Mutating a minibinder against a cyanobacterial Uma2 family endonuclease

The target was a Uma2 family endonuclease from Cyanophyceae, possibly a single domain of the protein: MAGTKYELVEANERGHYPIPALGVELGIWSGRYQNLELPWLRWWDSKGNLLTTSEERLETTELLLAQESQKAERERQRAEKLAEKLRAMGIDPEE

The starting design was a 63-residue minibinder: QSLREFAAEILVRLNRQLRRQGADPAGPFFVRAPFRIDGRDYELVVERNEPGEPLRVYIRERR

Predicted structure:
Amino acid sequence: MAGTKYELVEANERGHYPIPALGVELGIWSGRYQNLELPWLRWWDSKGNLLTTSEERLETTELLLAQESQKAERERQRAEKLAEKLRAMGIDPEE
Amino acid sequence: QSLREFAAEILVRLNRQLRRQGADPAGPFFVRAPFRIDGRDYELVVERNEPGEPLRVYIRERR
């Protein structure tokens, strides 16, 4: 029964392994990574273009999150400094 | 959710296994990732049995 067995995927002319259910081709990428363990298994699209990795997208997302956290912390500190000045003037800002 | 984002998550799982094995692109390794699309279960297996041999890629659909 072929439906329960693994089927070998043949490499195409680009040397990639098509996975039709995912709409991508698996391959080995020989680029250099200096700060992460090497994600040398990569996807290509059906036209032979290399796709962005999740690690690259994660790094971008983490940078944006860090920027938003810094902005929020600066806003919190500014509010606290204002509250501190009001208290020093005998005003209670929490009322 | 795009199919591309789903495929990217599968790749993360495969590469995580490679890191845990200390795998090297030219050396032996074995990684696998089950996934589910449109109610069908699949499993992708990627391996190299010996250094210098071609990569072997397998897929299985359970339904």
């Amino acid at each position: 029964m072929a439906g329960t067995k693994y089927e070998l995927v043949e490499a195409n002319e680009r040397g990639h392994y098509p996975i039709p259910a995912l709409g991508v081709e698996l391959g080995i990428w020989s680029g250099r990574y200096q700060n992460l363990e090497l994600p040398w298994l990569r996807w290509w699209d059906s036209k032979g273009n290399l796709l962005t990795t999740s690690e690259e997208r994660l790094e971008t997302t983490e940078l944006l999150l860090a920027q938003e956290s810094q902005k929020a912390e600066r806003e919190r500190q500014r509010a606290e400094k204002l509250a501190e000045k009001l208290r020093a003037m005998g005003i209670d800002p929490e009322e | 959710q795009s199919l591309r984002e789903f495929a990217a998550e599968i790749l993360v799982r495969l590469n995580r296994q490679l890191r845990r094995q200390g795998a090297d692109p030219a050396g032996p390794f074995f990684v696998r990732a089950p996934f589910r699309i449109d109610g069908r279960d699949y499993e992708l297996v990627v391996e190299r049995n010996e250094p210098g041999e071609p990569l072997r890629v397998y897929i299985r659909e359970r339904r």

All structures and binding outcomes described here were predicted by computer, and none was measured in an assay.

The first variant carried F6E, in the binder's helix, where Phe6 had rested against target Leu22. Our model suggested that F6E did not affect recognition of the target, so the starting design remained the current lead. The glutamate still reached Leu22, implying that this contact did not need an aromatic ring.

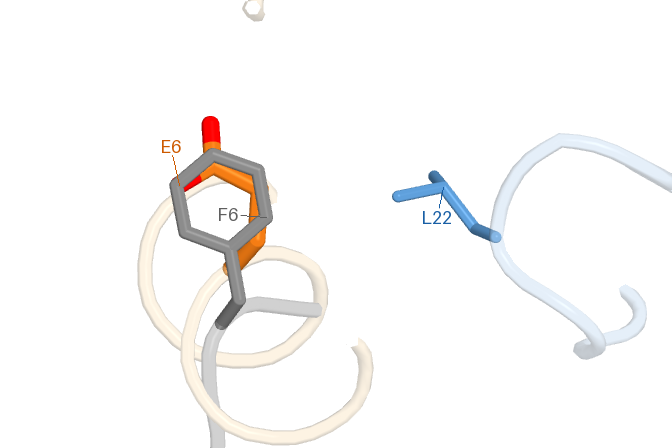
F6E beside target Leu22, with the old side chain in gray, the new one in orange and target residues in blue. Throughout, dashed lines are the polar contacts of just the one model drawn; only those that persist from model to model count as bonds in the text.

Next came L11F, N15I and L55W. In the binder's helix, Leu11 had lain against target Leu41, Arg42 and Trp43, while Asn15 touched target Pro39 and hydrogen-bonded to the Leu41 backbone. Binder Leu55, in a loop, had contacted target Ile28 and made a backbone hydrogen bond to Tyr17. This form was predicted to perform far worse than the current lead and was discarded. The model could not place it reliably, leaving no contacts to explain the loss.

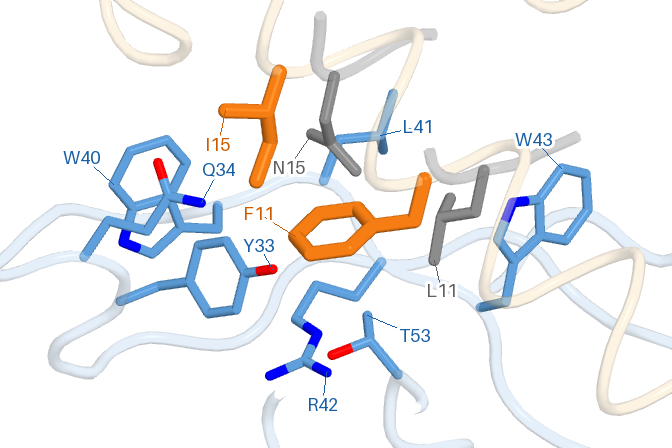
L11F and N15I with target Tyr33, Gln34, Trp40, Leu41, Arg42, Trp43 and Thr53.

L44R altered the binder's second strand, where Leu44 had only grazed target Ile19 and Trp43. Against the target, the variant performed worse than the current lead in the prediction and was dropped. The arginine settled against Ile19, but binder Ile10 and Phe35 both lost target Leu22. A charged group probably suited this nonpolar patch poorly and disturbed the nearby packing.

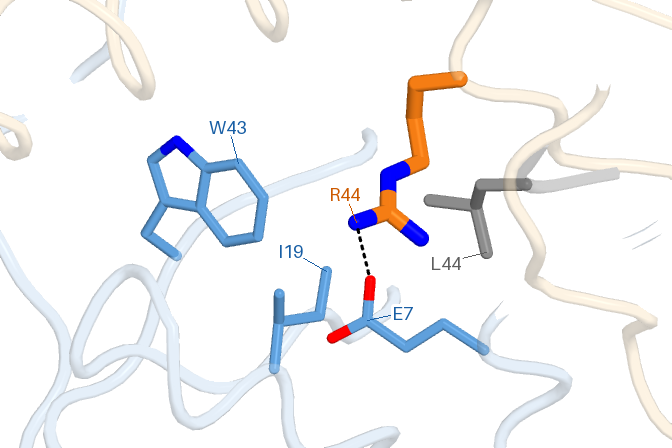
L44R with target Glu7, Ile19 and Trp43.

A7S, L11Q and L18S made the binder's helix more polar. Ala7 had touched target Leu22, Val24 and Trp43, with a backbone hydrogen bond to Trp43. Leu11 had covered target Leu41 to Trp43, and Leu18 had met Trp40 and Leu41. Once these mutations were introduced, the predicted interaction weakened, and they were set aside. Binder Gln11 and Ser18 each hydrogen-bonded to the target Leu41 backbone, but Asn15 lost its own bond there and Ser7 scarcely reached Trp43. The new bonds may not have repaid the lost contacts.

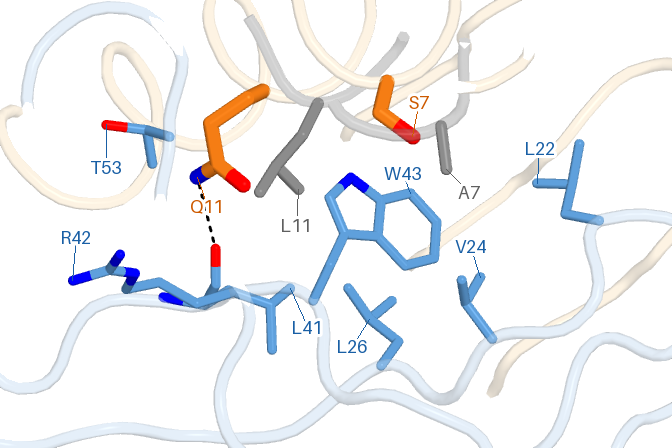
L11Q and A7S with target Leu22, Val24, Leu26, Leu41, Arg42, Trp43 and Thr53.

F29L, I37T and Y58G shrank three side chains on the binder's strands. Phe29 had contacted target Trp40, Ile37 target Leu22, and Tyr58 target Tyr6 and Leu8. The variant was expected to leave the binder just as able to bind, and the lead stood. Binder Thr37 met target Ala21, while Leu29 and Gly58 made only faint contacts. The original side chains therefore seemed dispensable.

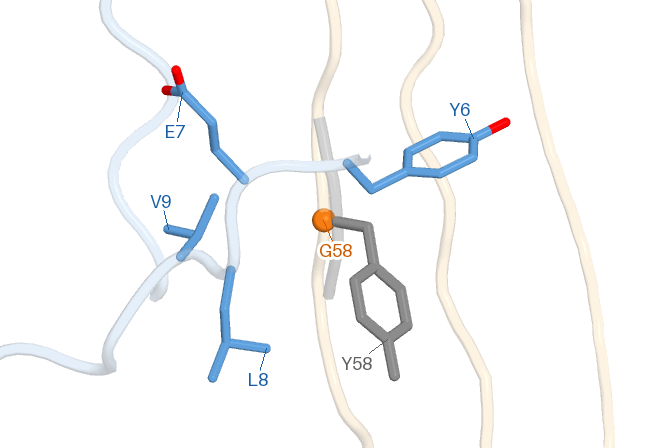
Y58G with target Tyr6, Glu7, Leu8 and Val9.

L3Y, P25W and V57L enlarged three binder residues. Leu3 in the helix had touched target Leu22, and Pro25 in a loop had touched target Trp40. Val57, in the third strand, had paired backbones with target Val9 and nestled among Val9, Tyr17 and Leu26. Predicted binding strength was lower than for the current lead, which was retained. Binder Leu57 kept those contacts and Trp25 reached target Ile28, Pro39 and Leu41, but Tyr3 and Ile10 both slipped from target Leu22. The added bulk may have spoiled the fit, though no single mutation could be blamed.

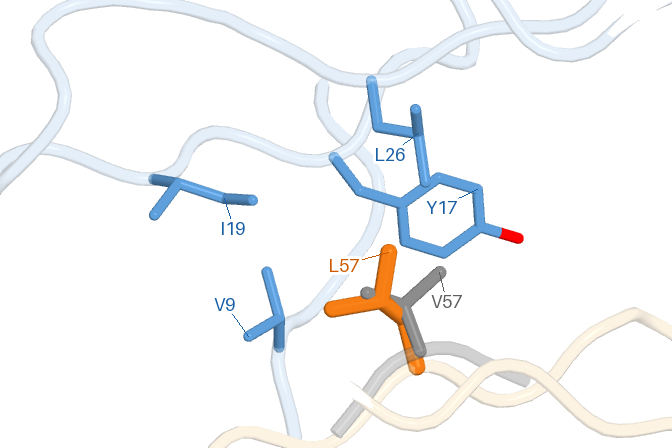
V57L with target Val9, Tyr17, Ile19 and Leu26.

Another variant combined L11F, L18Y and L55Q. These binder leucines had contacted target Leu41 to Trp43, Trp40 and Leu41, and Tyr17 and Ile28, respectively. Our model suggested that the combination severely hindered recognition, and it was rejected. Binder Phe11 gained target Tyr33 and Thr53 but lost Trp43, Tyr18 merely brushed target Leu38 and Pro39, and Gln55 kept the backbone bond to Tyr17. Both variants containing L11F had fared very poorly, casting suspicion on a rigid ring there, although both also replaced Leu55.

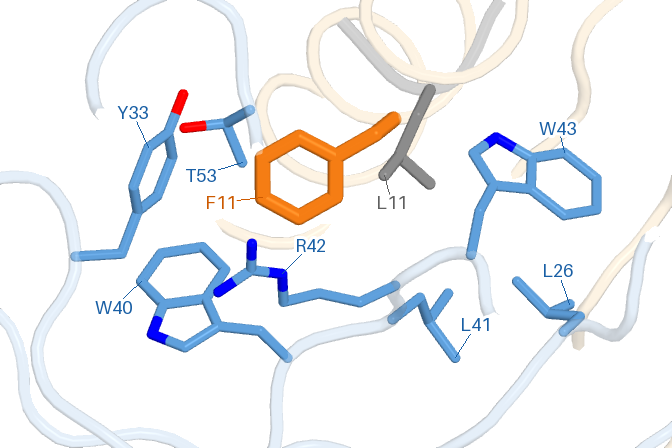
L11F with target Leu26, Tyr33, Trp40, Leu41, Arg42, Trp43 and Thr53.

R4D, L44I and V57I followed. Binder Arg4, in the helix, had leaned on target Leu51, Leu44 had skimmed target Ile19 and Trp43, and Val57 had paired with target Val9. This form was computed to perform worse than the current lead and was not kept. The binder shifted on the target, and Asp4 found no stable partner. Binder Ile57 kept its nonpolar neighbours but lost the backbone bond to Val9, while Glu43 lost its hydrogen bond to target Tyr6. Looser strand pairing was a plausible cause.

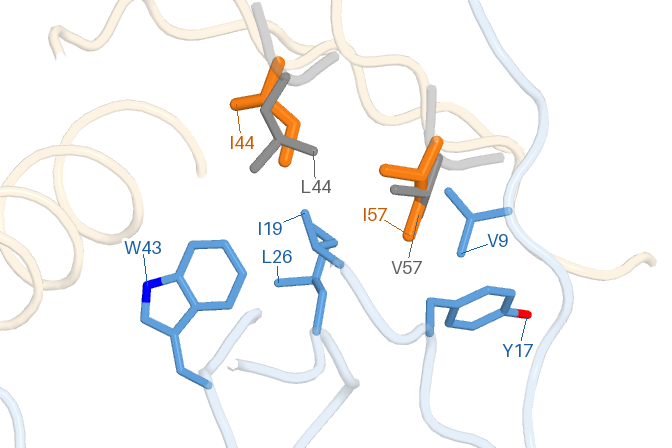
V57I and L44I with target Val9, Tyr17, Ile19, Leu26 and Trp43.

P25Y replaced the binder's loop proline that had touched target Trp40. In the model, this variant performed on par with the current lead and was not adopted. The tyrosine spread across target Leu38, Pro39, Trp40 and Leu41. Evidently the loop had room for a ring, but broader contact brought no predicted benefit.

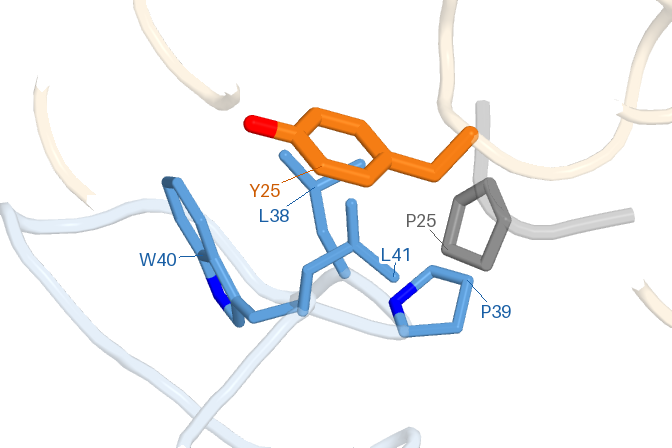
P25Y with target Leu38, Pro39, Trp40 and Leu41.

A8M lengthened a binder helix residue that had been in marginal contact with target Trp43, Ser54 and Arg57. Once A8M was introduced, the predicted interaction persisted unaltered, so Ala8 stayed. The methionine lay against target Trp43 and Leu51, perhaps too near the edge of the interface to matter.

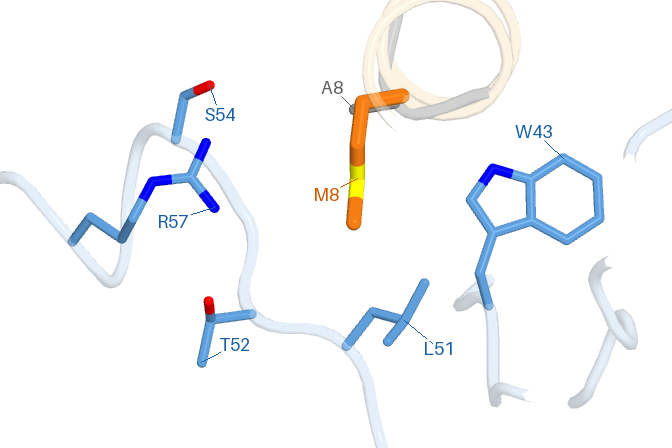
A8M with target Trp43, Leu51, Thr52, Ser54 and Arg57.

R56H changed a residue in the binder's third strand that had no consistent target partner. The variant was predicted to be just as able to bind, and the lead was unchanged. The histidine only grazed target Leu8, consistent with a side chain that contributed little in either form.

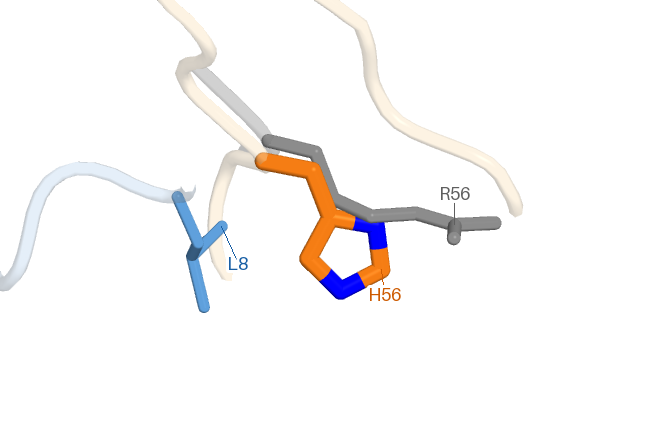
R56H with target Leu8.

N15Q, L44R and I59Q were made together. Binder Asn15 had bonded to the target Leu41 backbone, and Leu44 had lightly touched target Ile19 and Trp43. Ile59, in the third strand, had paired backbones with target Glu7 and rested on Val9. Predicted binding strength was far lower than for the current lead, and the variant was abandoned. No trustworthy complex emerged. L44R had been unfavorable alone, and making position 59 polar beside target Val9 may have compounded it.

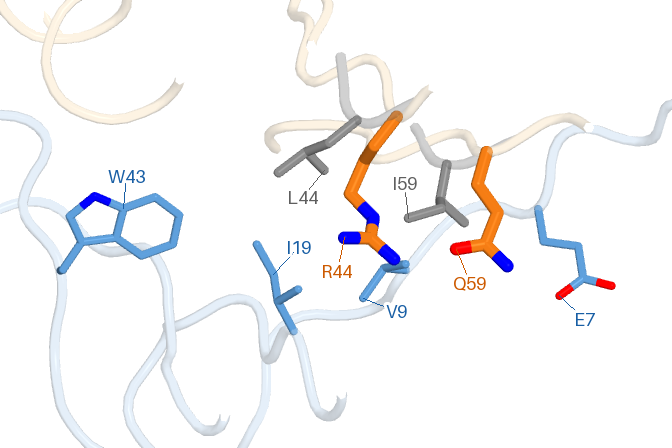
I59Q and L44R with target Glu7, Val9, Ile19 and Trp43.

L3V shortened the binder residue near the start of the helix that had touched target Leu22. Our model suggested that L3V did not affect recognition, and Leu3 was retained. The valine still met Leu22, although binder Phe6 no longer did. A smaller aliphatic side chain apparently sufficed.

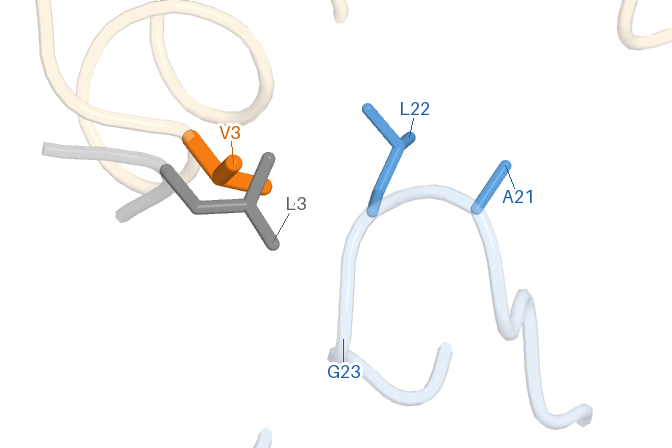
L3V with target Ala21, Leu22 and Gly23.

N15M removed the binder amide that had touched target Pro39 and hydrogen-bonded to the Leu41 backbone. This form was predicted to perform on a par with the current lead and was not carried forward. The methionine lay against target Trp40 and Leu41, so nonpolar contact may have offset the missing bond. Losing that bond alone was thus unlikely to explain the results with N15I and N15Q.

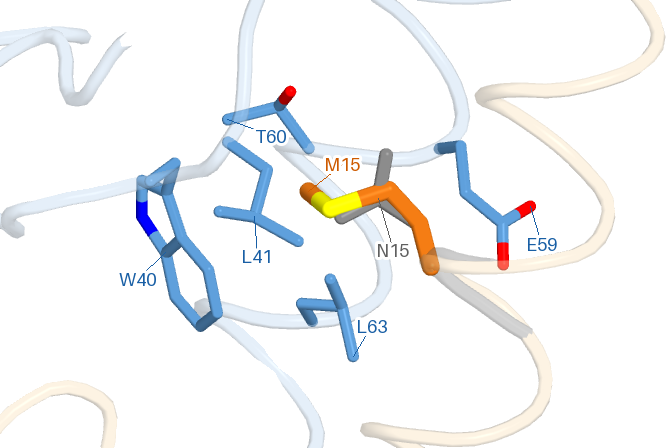
N15M, with the old binder laid onto the new pose, beside target Trp40, Leu41, Glu59, Thr60 and Leu63.

L18R placed a charge in the binder's helix where leucine had contacted target Trp40 and Leu41. Against the target, the variant performed better in the prediction and became the current lead. The arginine lay along target Leu38, while binder Arg19 gained target Leu36 and a hydrogen bond to the Gln34 backbone. Arginine's long, flexible chain may have suited this loop better than the serine or tyrosine tried earlier in combinations. Arg19 also lost its salt bridge to target Glu55, but so had many variants, whatever their outcome.

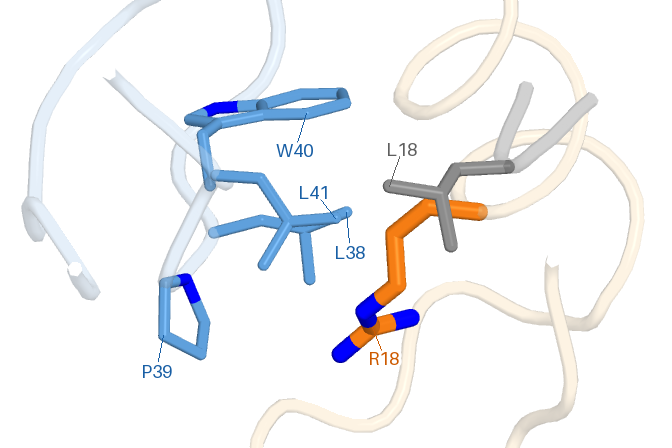
L18R with target Leu38, Pro39, Trp40 and Leu41.

On this new background, Y58E replaced the binder tyrosine that had rested against target Tyr6 and Leu8. Once it was introduced, the modelled interaction was essentially unaltered, so the lead kept Tyr58. The glutamate only brushed target Glu7 and Leu8, and binder Glu43 and Val45 lost contacts with target Tyr6. As with Y58G, the ring appeared optional.

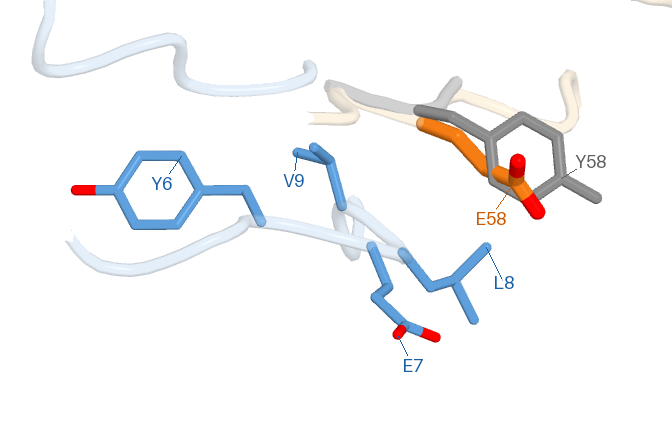
Y58E with target Tyr6, Glu7, Leu8 and Val9.

F6I, A7R and L11R were then combined in the binder's helix. In the lead, Phe6 touched target Leu22, Ala7 touched target Trp43 and bonded to it through the backbone, and Leu11 covered target Leu41 to Trp43. The variant was expected to leave the binder better able to bind, and it became the current lead, with L18R retained.

Binder Arg7 kept the Trp43 contacts, lay against target Val24 and hydrogen-bonded to the Leu22 backbone. Binder Arg11 touched target Thr53, hydrogen-bonded to Tyr33 and formed a salt bridge with Glu55, while Ile6 scarcely met Leu22. Arginine can cover nonpolar surface with its stem and reach polar partners with its tip. That probably helped here, since serine at position 7 and glutamine or phenylalanine at position 11 had not made these new bonds. Still, none of the three mutations was tested alone.

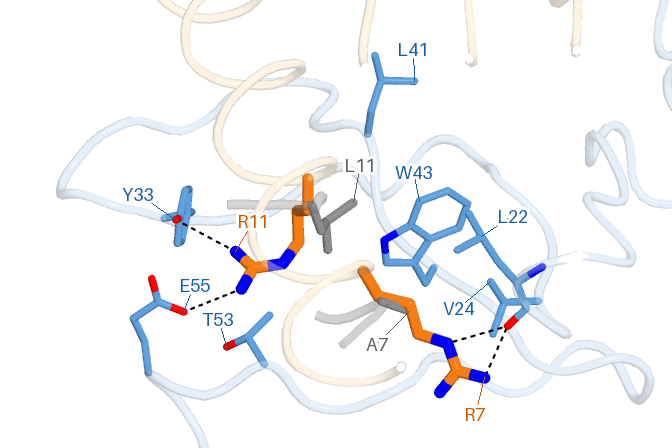
L11R and A7R with target Leu22, Val24, Tyr33, Leu41, Trp43, Thr53 and Glu55.

Y42W enlarged a ring in the binder's second strand that had rested on target Ala21. Predicted binding strength was level with that of the current lead, which kept its tyrosine. The tryptophan also touched only Ala21, so the larger ring seemed to find nothing more to grip.

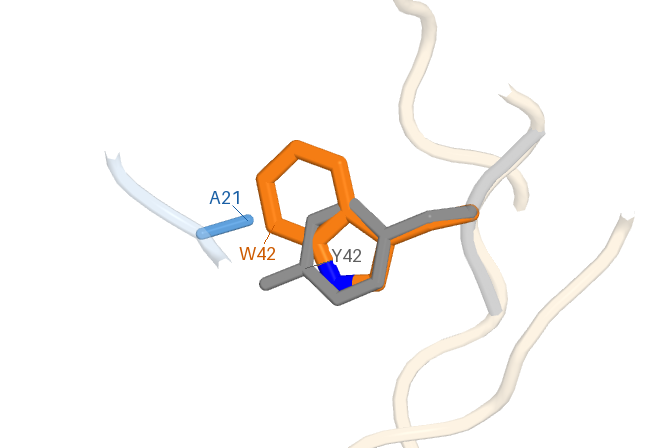
Y42W with target Ala21.

R32N removed a charge from the binder's first strand, where Arg32 had just reached target Tyr6. Our model suggested that R32N did not affect recognition, and it was not taken up. The asparagine made no lasting target contact, suggesting that this position mattered little.

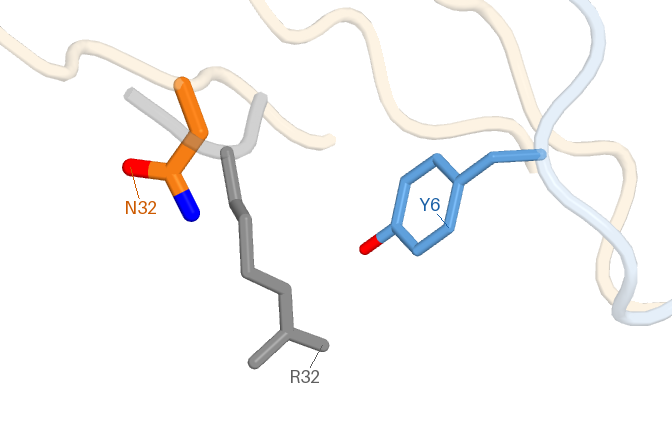
R32N with target Tyr6.

The best design overall carried F6I, A7R, L11R and L18R. It was predicted to bind far better than the starting design, with a confidently modelled interface.

Its sequence was: QSLREIRAEIRVRLNRQRRRQGADPAGPFFVRAPFRIDGRDYELVVERNEPGEPLRVYIRERR

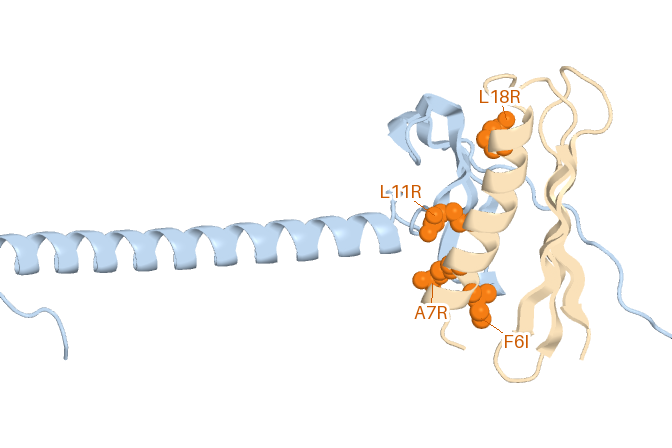
The final complex, with the target in pale blue, the binder in pale orange and side chains that differ from the start as orange spheres.

For this target, the predictions favored a binder helix offering both nonpolar surface and long polar reach. Binder Leu3, Ile10, Leu14 and Phe35 supplied hydrophobic cover for target Leu22, Leu26, Leu41 and Trp43. Arginine was favored at position 18, where it ultimately bonded to the target Pro39 backbone. It was also favored, as part of a combination, at position 7, bonding to the target Leu22 backbone, and at position 11, engaging target Tyr33 and Glu55. Position 15 accepted asparagine or methionine beside target Trp40 and Leu41.

The predictions also favored preserving the binder's third strand, with hydrophobic Val57 and Ile59 pairing backbones with target Val9 and Glu7. Positions 3, 6, 8, 25, 32, 42, 56 and 58 each tolerated a single mutation without predicted gain. The clearest choice to avoid was arginine at position 44, beside target Ile19. Phenylalanine at 11, replacement of Leu55, larger side chains at 57 and glutamine at 59 also warranted caution, though they appeared only in combinations. Simply adding bulk or contacts was not enough to improve predicted binding.